Nanobody mutations against a Gnk2-homologous domain

The nanobody covers a surface of strands, loops and a little helix on a Gnk2-homologous domain-containing protein from rosids, where aromatic and charged side chains lie close together. All structures and outcomes here are predictions from a structural model and have not been verified by measurement.

Target sequence: MNLLNMLLISLFLSGCSCRADPLWNSCNGNTNISSSSRISANIDRLLAEVVSKTALTGYIATSLGKDPDKVYGLAECRGDVSSKDCLSCIRDAAKQIRQRCPNQADARIWYDYCFLRYNKDYFVREVNTS

Starting nanobody: QVQLVESGGGLVQAGGSLRLSCAVSGRIYSRSILGWFRQAPGKEREFVATINWNGGFILYADSVKGRFTISRDTAKNMVFLQMNSLKIEDTALYYCAVLRGGFYTEAYYPEKYDYWGQGTQVTVSS

Predicted structure:
Amino acid sequence: MNLLNMLLISLFLSGCSCRADPLWNSCNGNTNISSSSRISANIDRLLAEVVSKTALTGYIATSLGKDPDKVYGLAECRGDVSSKDCLSCIRDAAKQIRQRCPNQADARIWYDYCFLRYNKDYFVREVNTS
Amino acid sequence: QVQLVESGGGLVQAGGSLRLSCAVSGRIYSRSILGWFRQAPGKEREFVATINWNGGFILYADSVKGRFTISRDTAKNMVFLQMNSLKIEDTALYYCAVLRGGFYTEAYYPEKYDYWGQGTQVTVSS
């Protein structure tokens, strides 16, 4: 197999066409932050914890930092996917949400197999009443 | 296919207790979501409590928090709802339901659940 064929196979597999792209994302334009802010840094640290832990039970709700820079995160996988697929989905979600919503403190991303959200404001019960 | 059979309903005085049971048969996953819902006459079916099958996630409606306890017995394929300090407004037909391959954020919404029992009546008298 020559180098070009190996690159094409790798691009096909790593192009995530084998894993679905996100179905949808939401960047809350009322929560703008600088990419150099402490909140932005805390989001990245929160996402690292989410990536490492979500697949253990398929669900995590957690927070990181101290006021006024505290951030809250939630991630979950569908109840019928393996821990491996959950991890892969959440890892991609954490990467994509930062690329798609780089300057928002409240962001959500939906995949077929998983969901990820963070916010500078507490939100775990907000959606539950509608 | 999943089948759900509720039992344990009945007539009870306000302040009393009842324990509802739900026998689950069929294929469910360790992270499948099991819920209790209720429907009073003329009202929409409303969320009461949910637990995932591996027991790592439990959620209650605000109106029942502190009075009701959801639990499960995976060896017997049973889900339970212990109802204490019952109020007249708890009177309803109580349903057990399963969301086999869903998200916890969907657990509040009855239209997301795949399988339902026939319900067991709970009547709280003054």

Numbering is sequential along each chain, and every mutation is in the nanobody. Each trial is compared with the template, the best design so far.

1. What happens with serine 32 to phenylalanine in CDR1 and arginine 100 to glycine in CDR3? Both original residues graze target Gly79, and Arg100 also brushes target Asp80. Prediction: The pair is a poorer predicted binder and is dropped. No reliable pose emerges; added bulk or a loosened loop could be responsible.

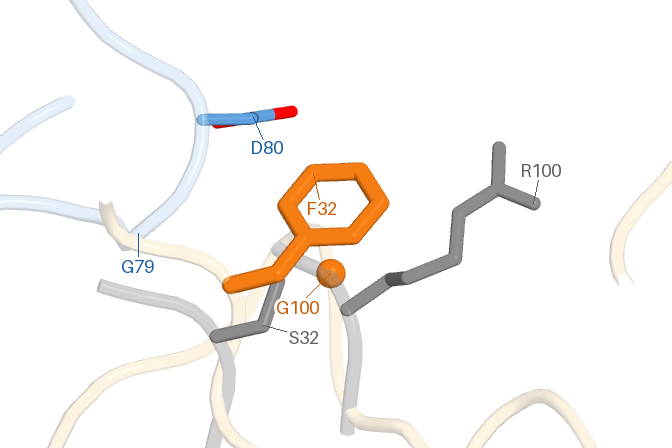
Serine 32 to phenylalanine and arginine 100 to glycine near target Gly79 and Asp80, with old side chains gray, new ones orange and target residues blue. Here and below, any dashes link polar atoms that lie close in one sampled model; the text counts only contacts that most of the models share.

2. What does arginine 31 to threonine do? This CDR1 arginine lies against target Thr57 and Gly79 and hydrogen-bonds to the target's Val81 backbone. Prediction: It is predicted to impair binding, so Arg31 stays. The variant's placement is uncertain, and threonine is probably too short to span the same surface.

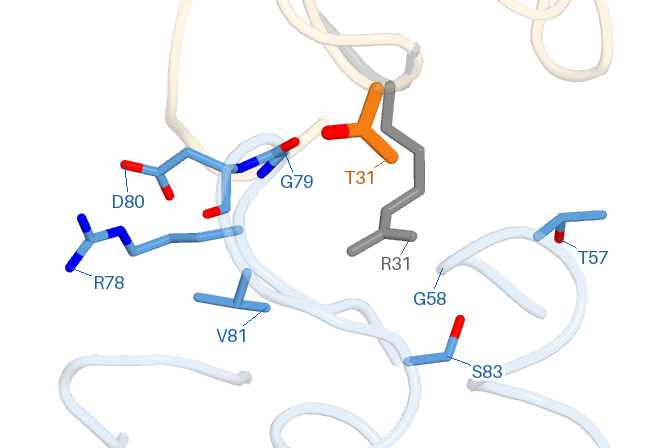
Arginine 31 to threonine, overlaid on the template's pose, near target Thr57, Gly79 and Val81.

3. How do glycine 56 to alanine and threonine 105 to tyrosine fare? Gly56 in CDR2 has no lasting target contact, while Thr105 in CDR3 touches target Glu76 and hydrogen-bonds to it through side chain and backbone. Prediction: The pair brings a predicted gain and becomes the template. Tyr105 gives up those hydrogen bonds but rests against target Glu76, Trp110 and Phe115. Aromatic packing may explain the gain, although Ala56, still without steady contact, could contribute.

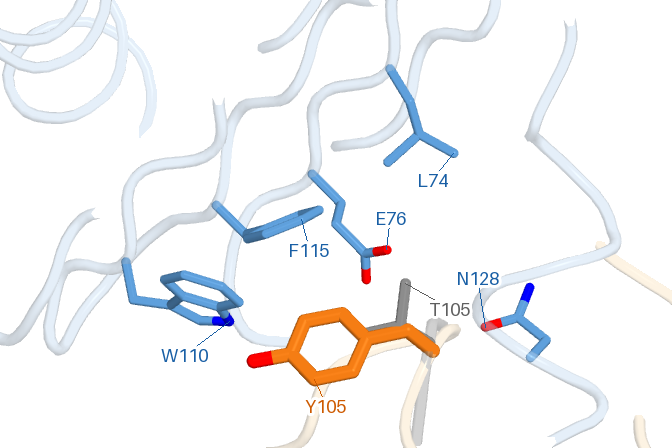
Threonine 105 to tyrosine near target Glu76, Trp110 and Phe115.

4. What follows from asparagine 52 to methionine, phenylalanine 57 to valine and tyrosine 104 to phenylalanine? Asn52 in CDR2 makes no steady contact. Phe57 and Tyr104 both lean on target Tyr59, and Tyr104's backbone bonds to target Glu76. Prediction: The modelled interaction gets much stronger, and all three enter the template. Val57 and Phe104 keep those contacts, and Met52 grazes target Thr57 and Tyr59. Ala56 now meets target Thr57, and Tyr105 regains a backbone bond to target Glu76. Less crowding around target Tyr59 may let the loops settle, but no single mutation can be credited.

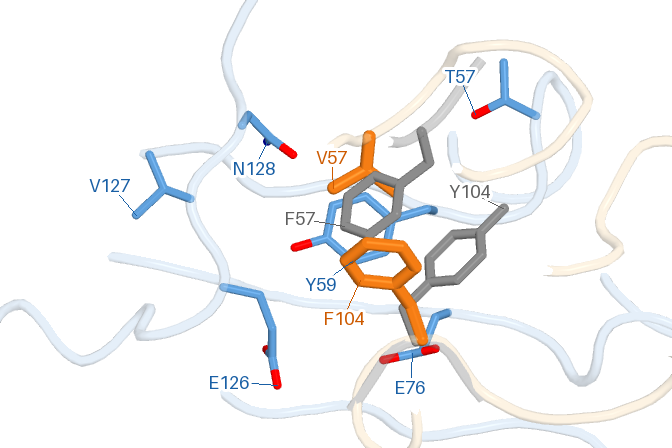
Tyrosine 104 to phenylalanine and phenylalanine 57 to valine near target Tyr59 and Glu76.

5. What about tyrosine 29 to arginine, phenylalanine 104 to tyrosine and tyrosine 105 to tryptophan? Tyr29 in CDR1 rests on target Asp80, Phe104 on target Tyr59, and Tyr105 on target Glu76 and Phe115. Prediction: This is a large predicted loss, and the template stands. Arg29 only skims target Asp80 despite its opposite charge, while Tyr104 keeps the old contacts. Trp105 leaves its former partners for target Thr129, perhaps because its ring is too large, and Tyr108 reaches target Val127.

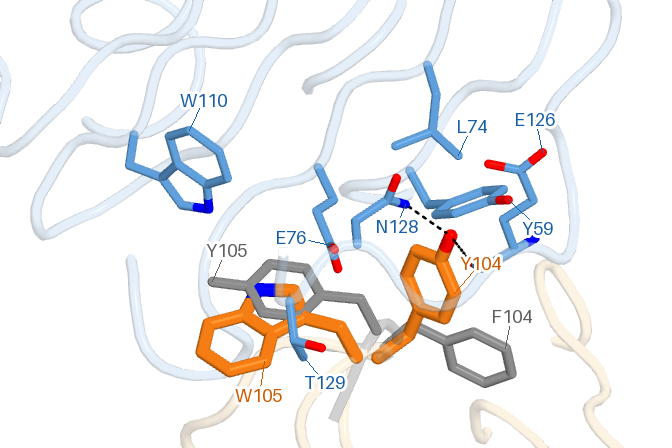
Phenylalanine 104 to tyrosine and tyrosine 105 to tryptophan near target Tyr59, Glu76 and Thr129.

6. What is the effect of alanine 56 to glycine with phenylalanine 104 to tyrosine? Ala56 touches target Thr57, and Phe104 meets target Tyr59 and Glu76. Prediction: These reversions are computed to be unfavorable and are set aside. Gly56 loses its contact, while Tyr104's hydroxyl finds no new partner. Either the missing methyl or the added polarity could matter.

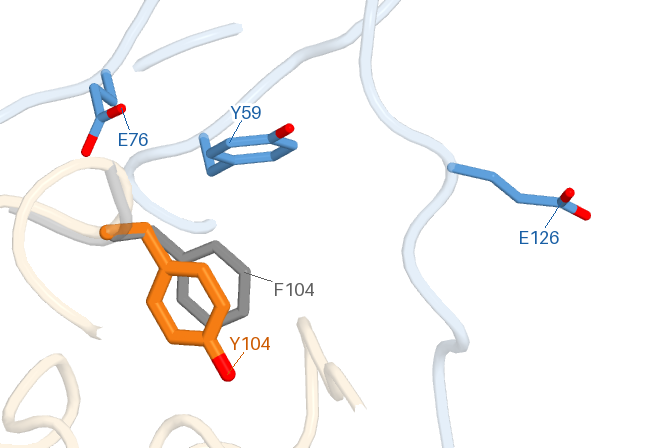
Phenylalanine 104 to tyrosine near target Tyr59, Glu76 and Glu126.

7. How does the design respond to arginine 31 to serine, asparagine 54 to valine and phenylalanine 104 to tyrosine? Arg31 lies along target Thr57, Gly58 and Gly79 and hydrogen-bonds to target Val81 and Ser83. Asn54 in CDR2 bonds to the target's Thr57 backbone, and Phe104 sits on target Tyr59. Prediction: The variant is a far poorer predicted binder and is discarded. It has no dependable pose, possibly because Ser31 lacks reach and Val54 cannot hydrogen-bond through its side chain.

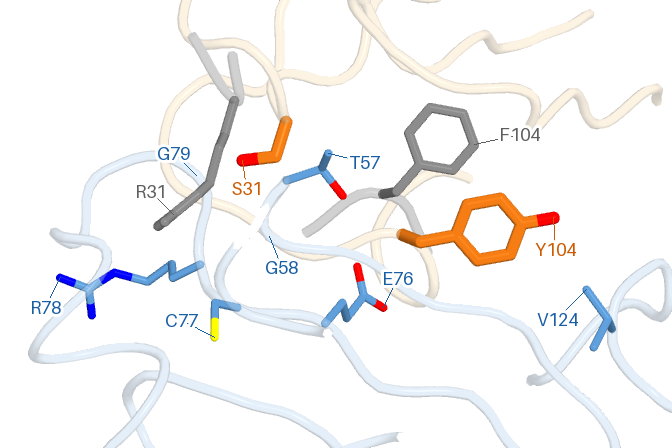
Arginine 31 to serine and phenylalanine 104 to tyrosine near target Thr57, Glu76 and Gly79.

8. What comes of phenylalanine 103 to tyrosine? This CDR3 ring nestles among target Glu76, Cys77, Arg78, Tyr113, Cys114 and Phe115. Prediction: The modelled interaction gets much weaker, so Phe103 remains. Tyr103 hydrogen-bonds to the backbone of target Asp112, Tyr113 and Cys114 but loses target Phe115, and Tyr105 no longer packs against target Glu76. Accommodating the hydroxyl seems to cost more than its bonds return.

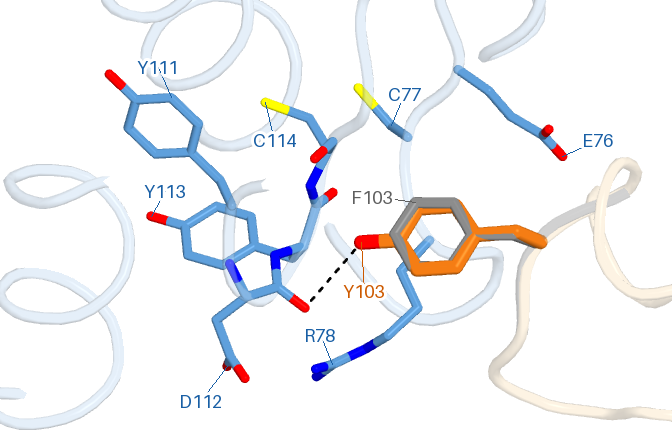
Phenylalanine 103 to tyrosine near target Asp112, Tyr113 and Cys114.

9. How does valine 57 to tyrosine fare? Val57 in CDR2 sits against target Tyr59. Prediction: It is predicted to impair binding greatly, and valine is kept. Tyr57 retains that contact, adds target Glu126 and Val127, and bonds to the target's Glu126 backbone. These extra contacts do not explain the loss.

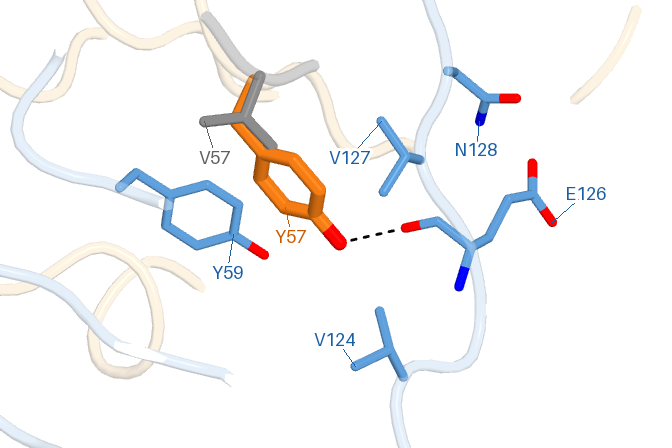
Valine 57 to tyrosine near target Tyr59, Glu126 and Val127.

10. What do glycine 102 to asparagine and phenylalanine 103 to tyrosine do together? Gly102 in CDR3 bonds backbone to backbone with target Gly79, and Phe103 fills the pocket around target Cys77 and Cys114. Prediction: A large predicted loss leaves the template unchanged. No reliable pose is found. Tyr103 is already unfavorable alone, so Asn102's share is unknown.

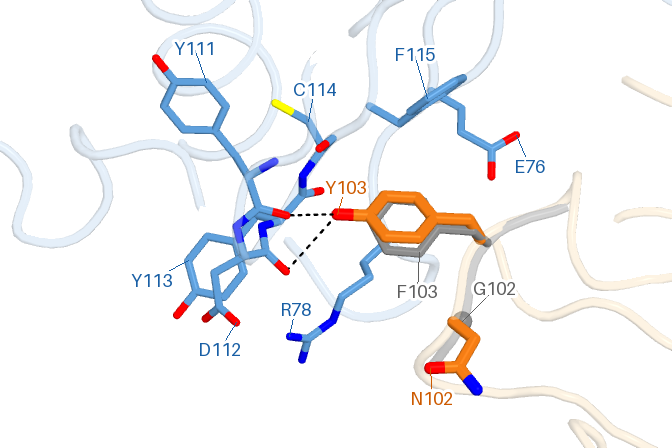
Phenylalanine 103 to tyrosine and glycine 102 to asparagine near target Arg78, Tyr113 and Cys114.

11. What happens with methionine 52 to tyrosine, alanine 56 to phenylalanine and phenylalanine 103 to aspartate? Met52 brushes target Thr57 and Tyr59, Ala56 touches target Thr57, and Phe103 occupies its pocket beside target Glu76. Prediction: The set is computed to be strongly unfavorable and is not kept. Its pose is unresolved. Aspartate may be repelled by target Glu76, and the new rings may crowd CDR2.

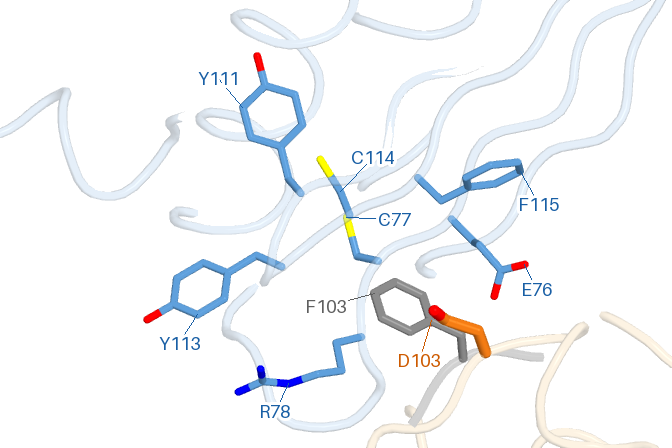
Phenylalanine 103 to aspartate, overlaid on the template's pose, near target Glu76, Arg78 and Phe115.

12. What about leucine 59 to valine and tyrosine 105 to alanine? Leu59 in CDR2 lies on target Glu126, and Tyr105 on target Glu76 and Phe115. Prediction: This much poorer predicted binder is left behind. Val59 has no steady contact, and Ala105 retains only the backbone bond to target Glu76. Both side chains appear too short to preserve the packing.

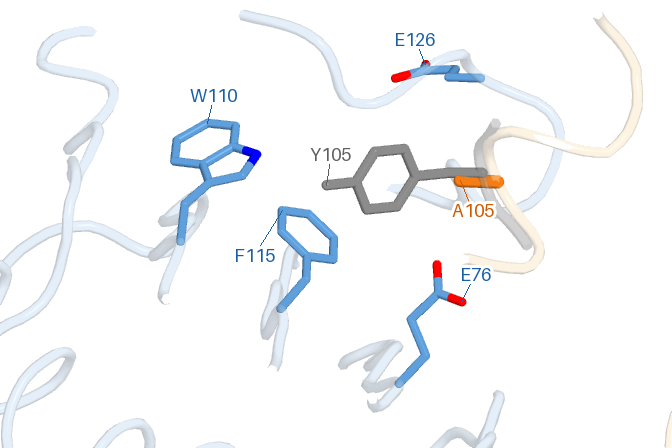
Tyrosine 105 to alanine near target Glu76, Trp110 and Phe115.

13. What results from valine 57 to arginine, glycine 101 to aspartate and tyrosine 108 to proline? Val57 meets target Tyr59. In CDR3, Gly101 skims target Arg78, Gly79 and Asp80, while Tyr108 has no lasting contact. Prediction: The modelled interaction weakens sharply, and the template holds. Arg57 touches and hydrogen-bonds to target Tyr59, and Pro108 makes no steady contact. Asp101 presses against target Asp80, so charge repulsion is one plausible cause.

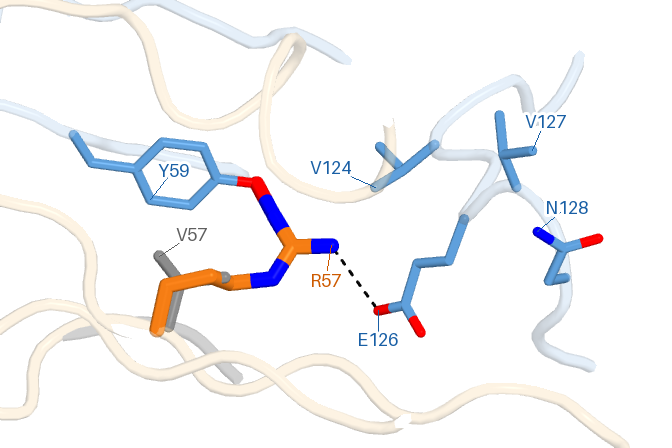
Valine 57 to arginine near target Tyr59, Glu126 and Val127.

14. How do glycine 101 to asparagine and phenylalanine 103 to leucine fare? Gly101 grazes the target loop from Arg78 to Asp80, and Phe103 sits in the adjoining pocket. Prediction: They bring a large predicted loss and are dropped. The pose is uncertain; leucine may fill the pocket poorly, or asparagine may hinder the loop's approach.

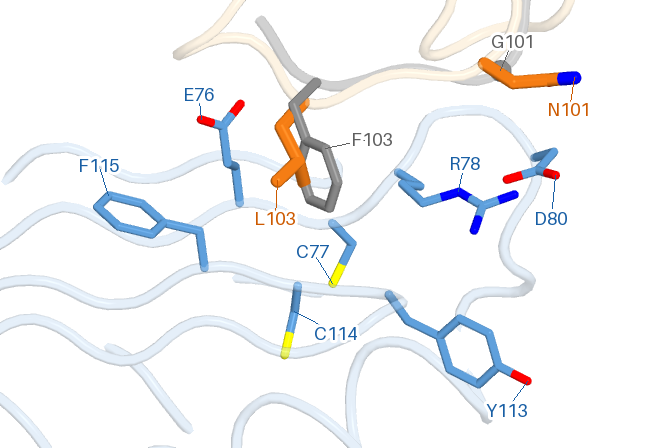
Phenylalanine 103 to leucine and glycine 101 to asparagine near target Arg78, Asp80 and Cys114.

15. What does phenylalanine 103 to isoleucine do alone? The ring contacts target Glu76 to Arg78 and Tyr113 to Phe115. Prediction: It is computed to be highly unfavorable, so phenylalanine stays. Ile103 loses target Cys77, Tyr113 and Cys114, suggesting that a branched side chain cannot fill the ring's place. Tyr105's packing shifts from target Glu76 to Leu74, and new contacts from Leu59 to target Arg125 and Gly101 to target Arg78 do not compensate.

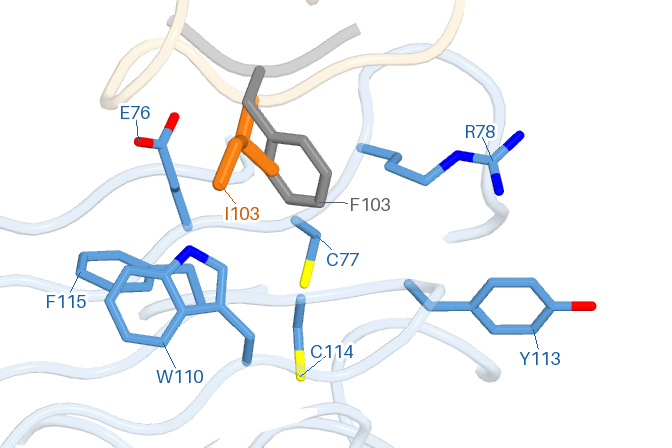
Phenylalanine 103 to isoleucine near target Cys77, Tyr113 and Cys114.

16. What follows from arginine 31 to methionine with phenylalanine 104 to histidine? Arg31 spans target Thr57, Gly58 and Gly79 and bonds to target Val81 and Ser83. Phe104 meets target Tyr59 and Glu76. Prediction: Predicted binding is about the same, and the template is retained. Met31 loses the hydrogen bonds but keeps the packing and extends it to target Val81. His104 adds packing and a side-chain hydrogen bond with target Glu76, while Tyr105 stops packing there. Length may matter more than charge at position 31, though the mutations could offset each other.

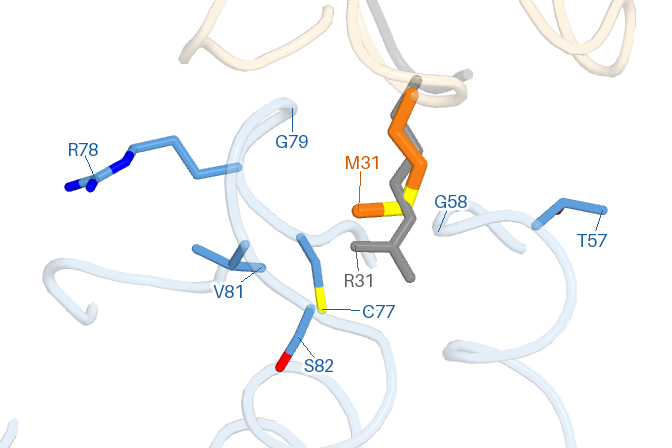
Arginine 31 to methionine near target Thr57, Gly58, Gly79 and Val81.

17. What is the effect of isoleucine 58 to leucine? Ile58 in CDR2 only brushes target Val127 and Asn128. Prediction: It is predicted to improve binding and joins the template. Leu58 lies against target Val127 and pairs with its backbone, while the backbones of Gly55 and Ala56 bond to target Thr129. Moving the branch away from the main chain may let CDR2 align with the target's tail.

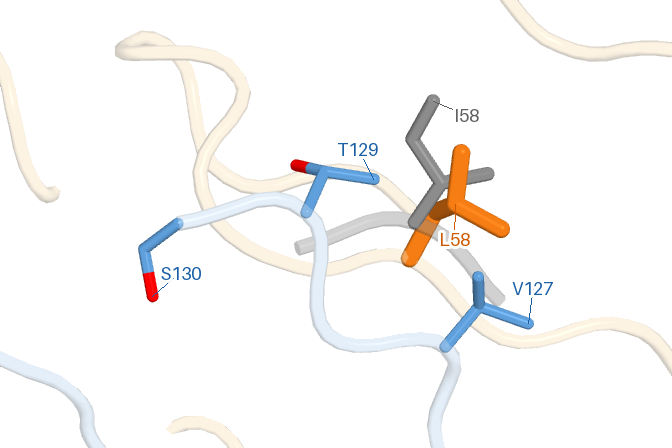
Isoleucine 58 to leucine near target Val127, Thr129 and Ser130.

The best design overall carries Met52, Ala56, Val57, Leu58, Phe104 and Tyr105, and is a far better predicted binder than the start.

Final nanobody: QVQLVESGGGLVQAGGSLRLSCAVSGRIYSRSILGWFRQAPGKEREFVATIMWNGAVLLYADSVKGRFTISRDTAKNMVFLQMNSLKIEDTALYYCAVLRGGFFYEAYYPEKYDYWGQGTQVTVSS

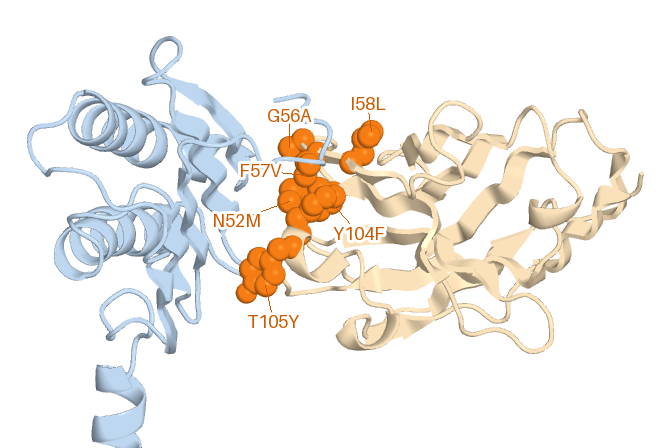
The whole final complex, target pale blue and nanobody pale orange, with side chains that differ from the start as orange spheres.

What does this target want from a binder? In CDR3, the predictions favor phenylalanine at 103, in the pocket around target Cys77 and Cys114; both tyrosine and isoleucine are much poorer there. They favor keeping Gly101 and Gly102 beside the target's Gly79 loop, phenylalanine or possibly histidine at 104 against target Tyr59, and tyrosine at 105 against target Trp110 and Phe115.

In CDR1, they favor a long side chain at 31. In CDR2, they favor compact Ala56 and Val57, Asn54 bonded to target Thr57, and Leu58 and Leu59 along the target's tail, where framework Asp62 forms a salt bridge with target Arg125. They argue against a short residue at 31, tyrosine at 57 and, less certainly, negative charge beside target Asp80. Extra hydrogen bonds alone do not ensure a predicted gain.